Our target is deoxyribose-phosphate aldolase from Corynebacterium, or possibly one domain of it.

Target sequence: MIPIVSGPEASVDKARELAAGGEGVCVPPTLLTALGQVPGPVVSWAGYPTGQHHSLIKASEARLAVQCGAGMVLVVPDPAAVVAGTSTALITELVTTREAVPHPASLALVLDTDLFAADVIARTAEHAQAAGFDAVVVKKETPQLALPTYVWDEANAGLLVR

The site is mostly helical, and we approach it with a 76-residue minibinder.

Starting binder: PTAAELIEALGGFSPTQERIHRRAMRRAETLIDMLRRRQRAATGGKDPEADAEFERKAEALREFIALFVFFFFKGQ

On the target, one helix runs through Thr88, Ile91, Thr92, Val95, Thr96 and Glu99, just after a loop of Gly85, Thr86 and Ser87. The binder's second helix faces it on the side of the target's Arg123, His127 and Ala131, and the third helix on the side of Leu56 and Arg63.

All the structures and effects here come from computation, and none is measured in an experiment. Every mutation is in the binder, and each mutant is compared with the parent, the best design up to that point.

## Mutant 1: positions 27, 32 and 38

We begin with arginine 27 to proline, isoleucine 32 to valine and arginine 38 to lysine, and predicted affinity decreases sharply. Arg27 makes a salt bridge with the target's Glu99 and a hydrogen bond to the backbone of Ala131. Proline offers neither and tends to distort a helix, so it is the likeliest cause, though not tested alone. Val32 stays marginal to the interface, and Lys38 remains near the target's like-charged Arg123.

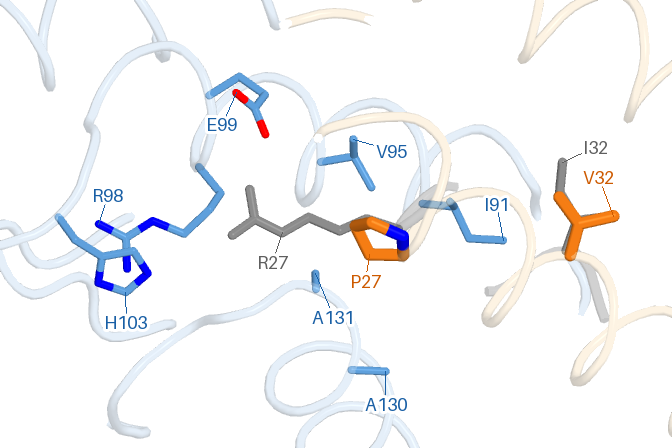
Arginine 27 to proline and isoleucine 32 to valine near the target's Ile91, Glu99 and Ala131, with old side chains gray, new ones orange and target residues blue. Throughout, dashed lines are the polar contacts of just the one model drawn; a bond that most other predictions lack is treated as absent in the text.

## Mutant 2: position 57

Lysine 57 to glutamine leaves predicted affinity essentially unchanged. In the third helix, lysine only grazes the target's Thr88, and glutamine only grazes Ser87 and Thr88, so there seems to be little at stake.

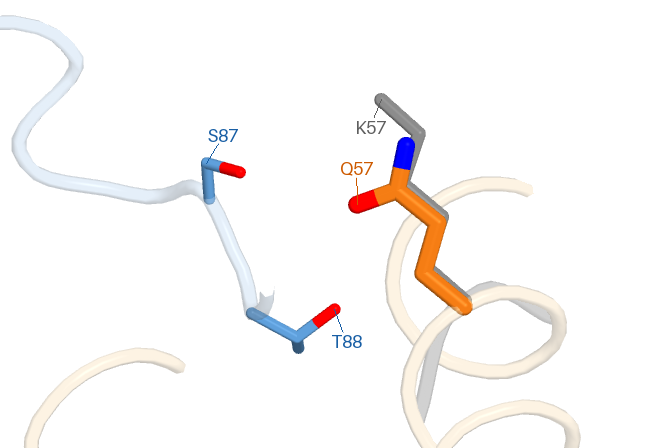
Lysine 57 to glutamine beside the target's Ser87 and Thr88.

## Mutant 3: positions 23, 57 and 72

Arginine 23 to lysine, lysine 57 to glutamine and phenylalanine 72 to tyrosine give a poorer predicted binder. Tyr72 adds a hydrogen bond to the target's Ser60, but the shorter Lys23 loses arginine's salt bridge to Glu99. Since Gln57 alone is neutral, suspicion falls on the other two mutations.

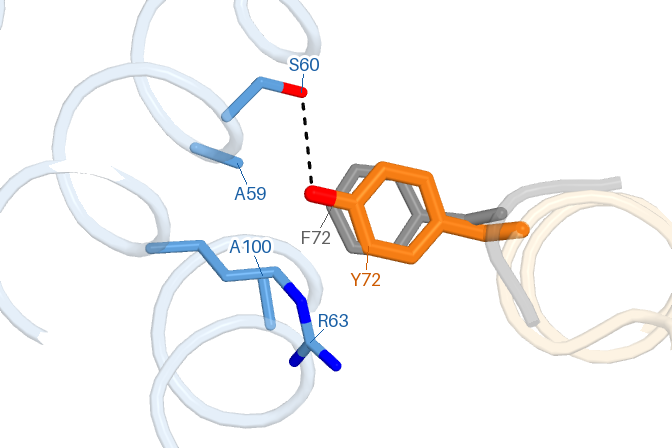
Phenylalanine 72 to tyrosine among the target's Ser60, Arg63 and Ala100.

## Mutant 4: position 31

For leucine 31 to isoleucine, the predicted effect is negative. Both side chains reach from the second helix to the target's Ile91, His127, Ala130 and Ala131, so the contacts offer little explanation. Isoleucine branches closer to the backbone and may fit awkwardly.

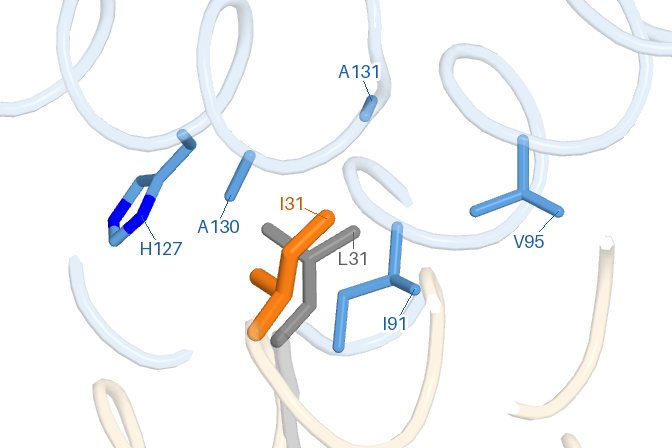
Leucine 31 to isoleucine against the target's Ile91, His127, Ala130 and Ala131.

## Mutant 5: position 1

With proline 1 to glutamine, the model finds binding about as likely as before. Neither residue at this end of the chain makes lasting contact with the target.

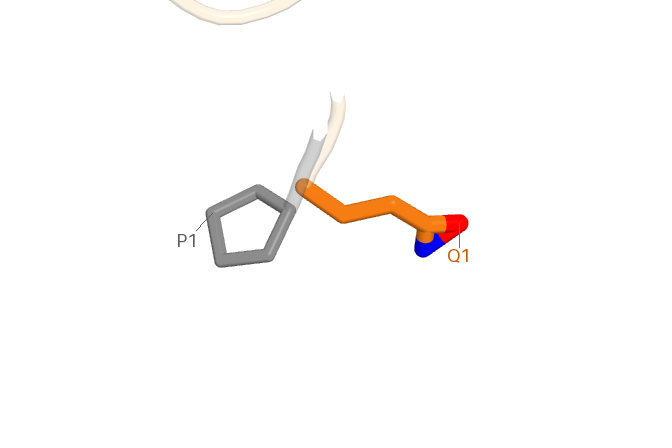
Proline 1 to glutamine, with no target residue close enough to draw.

## Mutant 6: position 61

Leucine 61 to alanine increases predicted affinity. Leucine rests against the target's Thr88, Ile91 and Thr92, which alanine largely lets go. Yet the binder's Lys57 now meets Thr88, Phe64 meets Thr96 and Ile65 meets Val95. Removing bulk may let the third helix settle better along the target. This mutant becomes the parent.

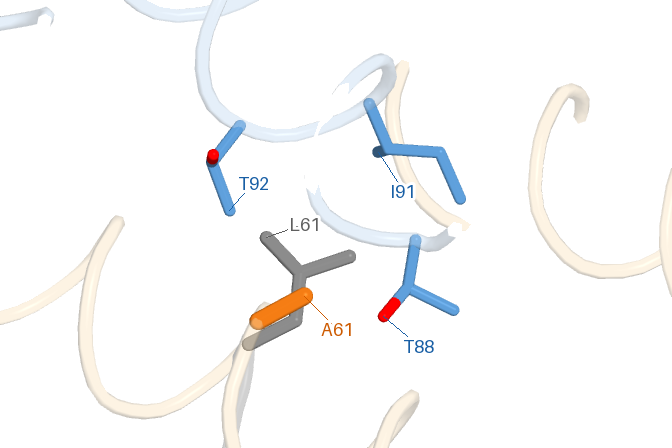
Leucine 61 to alanine facing the target's Thr88, Ile91 and Thr92.

## Mutant 7: positions 35, 38 and 73

Leucine 35 to tyrosine, arginine 38 to histidine and phenylalanine 73 to histidine make the design less likely to bind, by the model. Tyr35 gains a hydrogen bond to the target's His127, and His73 one to the backbone of Glu99. However, His38 gives up the bond that arginine makes in this parent to the target's Gly85 backbone. We cannot separate these effects.

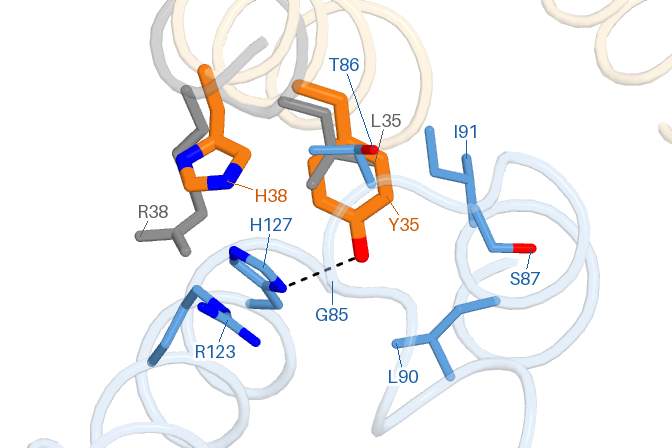
Leucine 35 to tyrosine and arginine 38 to histidine near the target's Gly85, Thr86, Arg123 and His127.

## Mutant 8: position 31

Leucine 31 to glycine yields a better predicted binder. Leucine's contacts shrink to a faint brush with the target's Ile91 and His127, while the binder's Arg27, Thr30 and Arg38 come to rest on Ala131, Ala130 and Gly85, respectively. Glycine usually costs helix stability, but here it plausibly lets the whole helix approach more closely. We carry it forward with Ala61.

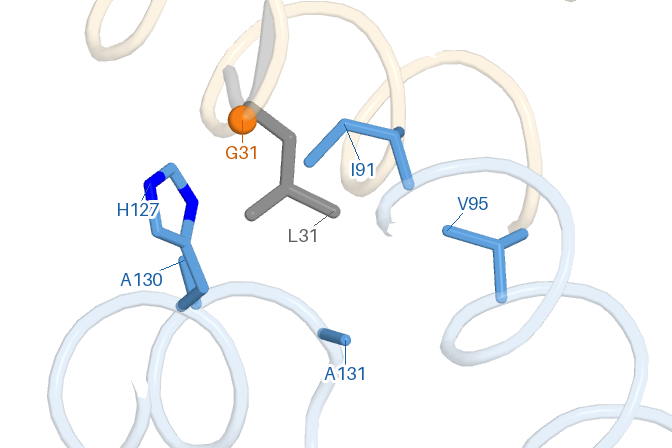
Leucine 31 to glycine opposite the target's Ile91, His127, Ala130 and Ala131.

## Mutant 9: positions 33, 35 and 64

Next come aspartate 33 to glutamate, leucine 35 to glutamate and phenylalanine 64 to leucine, and the predicted effect is positive. Where Leu35 merely leans on the target, glutamate hydrogen-bonds to His127 and to both the backbone and side chain of Ser87. A carboxylate suits this cluster of donors.

Leu64 keeps the target's Thr92 but releases His54 and Thr96, and position 33 stays off the interface. The binder also gains hydrogen bonds from its Ala24 backbone to Glu99 and from Gln39 to the Gly85 backbone. Glu35 is an attractive explanation, but the credit belongs to the set, and all three enter the parent.

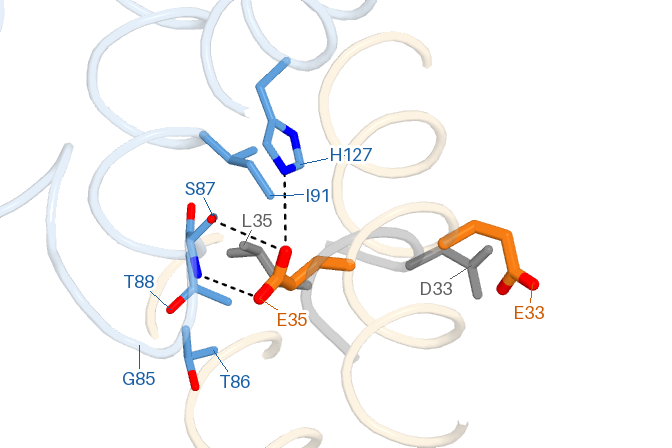
Leucine 35 to glutamate and aspartate 33 to glutamate, with the target's Thr86, Ser87 and His127.

## Mutant 10: positions 28, 31 and 57

Alanine 28 to phenylalanine, glycine 31 to leucine and lysine 57 to glutamate produce a much poorer predicted binder. Phe28 presses on the target's Ile91, Leu31 regains its old partners, and Glu57 hydrogen-bonds to Thr86 and Thr88. But the binder's Ala24 loses its bond to Glu99, and Arg27 leaves Ala131. The added bulk may prop the second helix away.

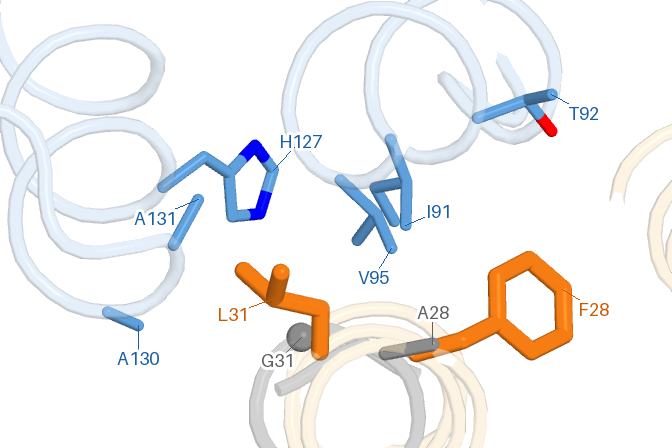
Glycine 31 to leucine and alanine 28 to phenylalanine near the target's Ile91, Val95 and His127.

## Mutant 11: positions 23, 34 and 73

After arginine 23 to phenylalanine, methionine 34 to arginine and phenylalanine 73 to serine, the design is far less likely to bind, by the model. No reliable arrangement of the complex emerges, so we can only reason from the parent. There, Arg23 pairs with the target's Glu99, Phe73 rests against that same residue, and Met34 lies along Glu126 and His127. Any of these changes could be responsible.

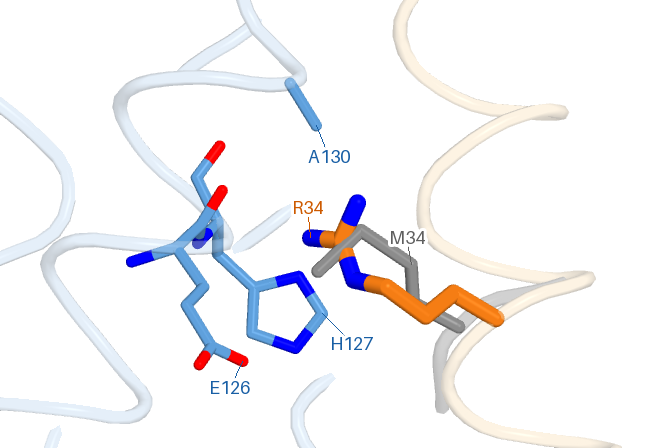
Methionine 34 to arginine, overlaid on the parent's pose, near the target's Glu126, His127 and Ala130.

## Mutant 12: positions 20, 27 and 68

Predicted affinity decreases with isoleucine 20 to asparagine, arginine 27 to histidine and phenylalanine 68 to histidine. Asn20 still touches the target's Glu99. His27 bonds to the Ala131 backbone but forfeits the salt bridge to Glu99, while His68 bonds to Thr96 and loses Ala59. The new hydrogen bonds apparently cannot repay the lost charge pairing and nonpolar contact.

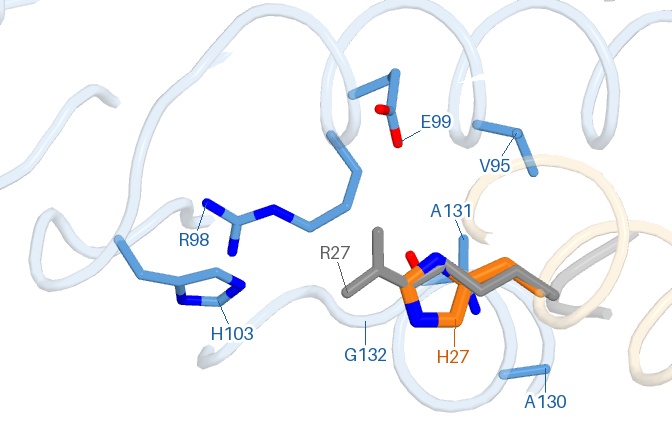
Arginine 27 to histidine near the target's Val95, Arg98, Glu99 and Ala131.

## Mutant 13: position 31

Glycine 31 to leucine, now alone, has a negative predicted effect. Leucine again reaches the target's Ile91, His127, Ala130 and Ala131, but the binder's Ala24, Arg27 and Thr30 lose their holds on Glu99, Val95 and Ala130, respectively. This supports the idea of a tight gap. The drop is smaller than in mutant 10, suggesting that Phe28, Glu57 or both add to the damage there.

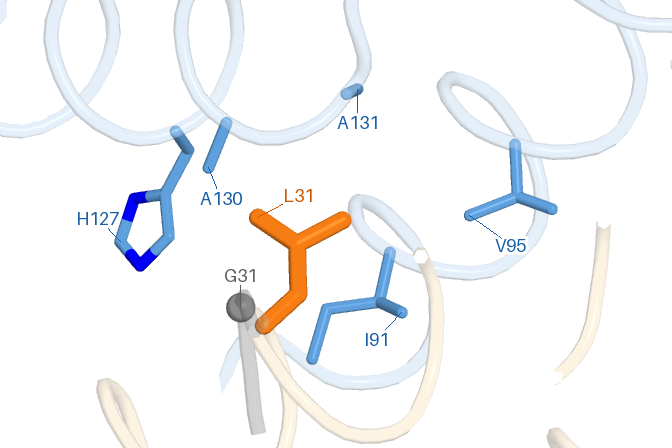
Glycine 31 to leucine facing the target's Ile91, His127, Ala130 and Ala131.

## Mutant 14: positions 38, 61 and 68

With arginine 38 to leucine, alanine 61 to glutamine and phenylalanine 68 to leucine, the predicted effect is strongly negative. The model cannot place this binder with confidence. Leu38 cannot make arginine's hydrogen bond to the target's Gly85, Gln61 restores bulk beside Thr88, and Leu68 removes the ring lying on Leu56, Ala59 and Thr96. Their shares of the loss are unknown.

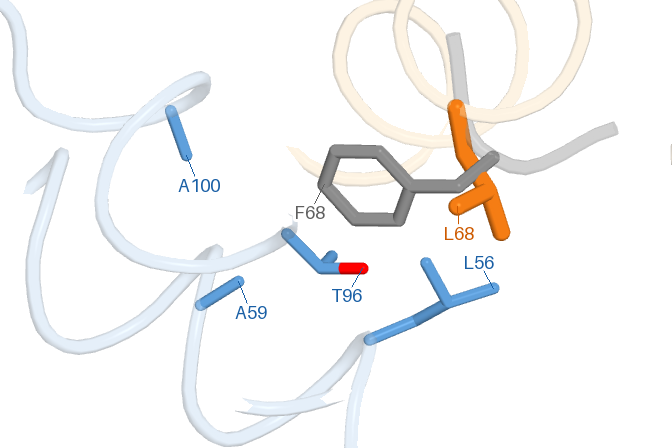
Phenylalanine 68 to leucine among the target's Leu56, Ala59 and Thr96.

## Mutant 15: position 68

Phenylalanine 68 to threonine greatly decreases predicted affinity. Threonine still touches the target's Leu56 and Thr96 but misses Ala59. Farther away, hydrogen bonds to the target's Glu99, Ser87 and Gly85 disappear. The large ring probably fills this patch and steadies the whole binder, which fits the declines in the mutants carrying histidine or leucine here.

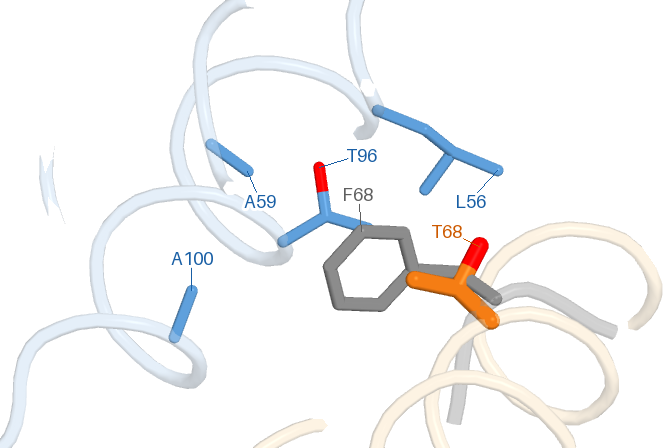
Phenylalanine 68 to threonine beside the target's Leu56, Ala59 and Thr96.

## Mutant 16: position 28

Alanine 28 to glutamate makes binding much less likely, by the model, which finds no dependable placement. In the parent, alanine just skims the target's Ile91 and Val95. Glutamate would presumably force both bulk and an unpaired charge against that nonpolar surface.

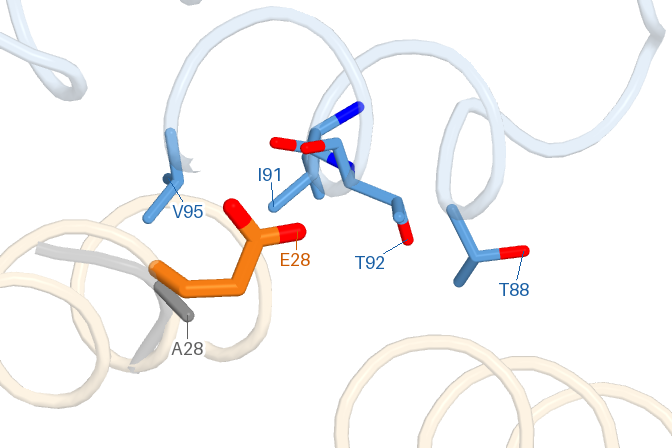
Alanine 28 to glutamate, overlaid on the parent's pose, near the target's Ile91 and Val95.

## Mutant 17: position 61

Alanine 61 to asparagine gives a far poorer predicted binder. Alanine simply rests on the target's Thr88, whereas asparagine hydrogen-bonds to Thr88 and Thr92. Meanwhile the binder's Gln39 and Lys57 lose hold of the target's Gly85 and Thr86. As with leucine, size may be the problem, and the extra hydrogen bonds do not compensate.

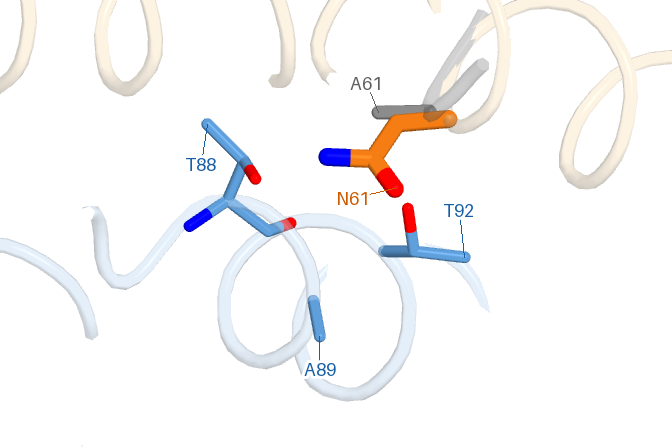
Alanine 61 to asparagine next to the target's Thr88, Ala89 and Thr92.

## Mutant 18: position 35

For glutamate 35 to aspartate, predicted affinity decreases. Aspartate keeps the charge and still bonds to the target's Ser87 and His127, but it misses the Ser87 backbone and Thr86. The binder's Arg38 and Gln39 also lose their bonds to the target's Gly85. Glutamate's extra reach appears to matter.

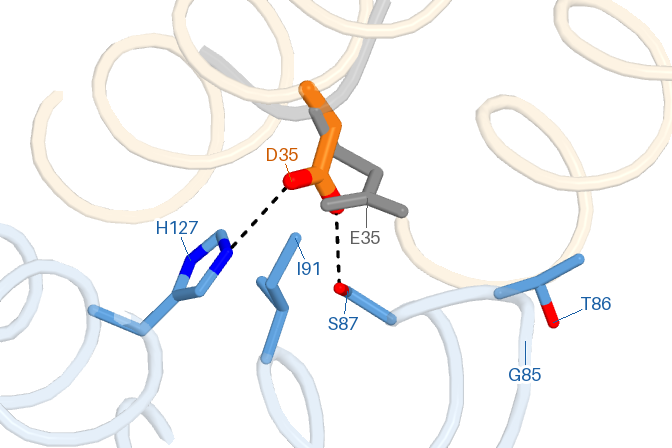
Glutamate 35 to aspartate near the target's Thr86, Ser87 and His127.

## What this target asks of a binder

The best design is mutant 9, carrying Gly31, Glu33, Glu35, Ala61 and Leu64. It is a far better predicted binder than the start, and its interface is modelled with confidence.

Final binder: PTAAELIEALGGFSPTQERIHRRAMRRAETGIEMERRRQRAATGGKDPEADAEFERKAEAARELIALFVFFFFKGQ

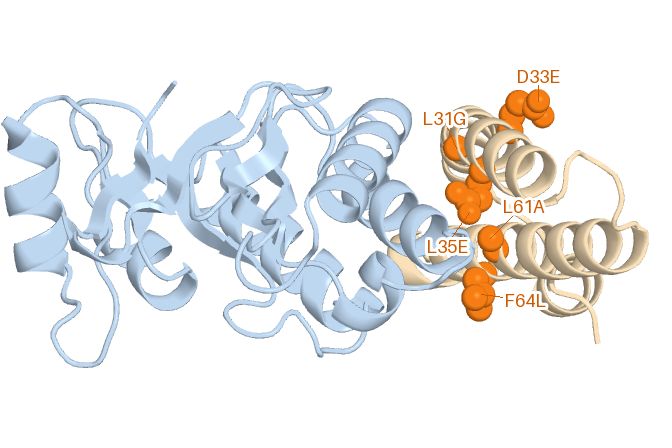
The final complex, with the target pale blue, the binder pale orange and side chains that differ from the start as orange spheres.

The predictions favor small residues where the binder passes over the target's Thr88 and Ile91: glycine at 31, and alanine at 28 and 61. They favor a large aromatic ring at 68, against the target's Leu56, Ala59 and Thr96, with the binder's Leu64, Ile65 and Phe72 extending the contact along the third helix.

At one end of the site, they favor glutamate at 35, long enough to reach the target's Ser87 backbone as well as His127. At the other, they favor arginines at 23 and 27, paired with the target's Glu99. Those arginines, like Arg38 by the target's loop, are only ever changed in combination, so their case is less certain.

The predictions argue against bulk at 31 or 61, a negative charge at 28, a small polar residue at 68 and probably proline within the second helix. On this target, a new contact or hydrogen bond seems worthwhile only if the rest of the binder can stay seated.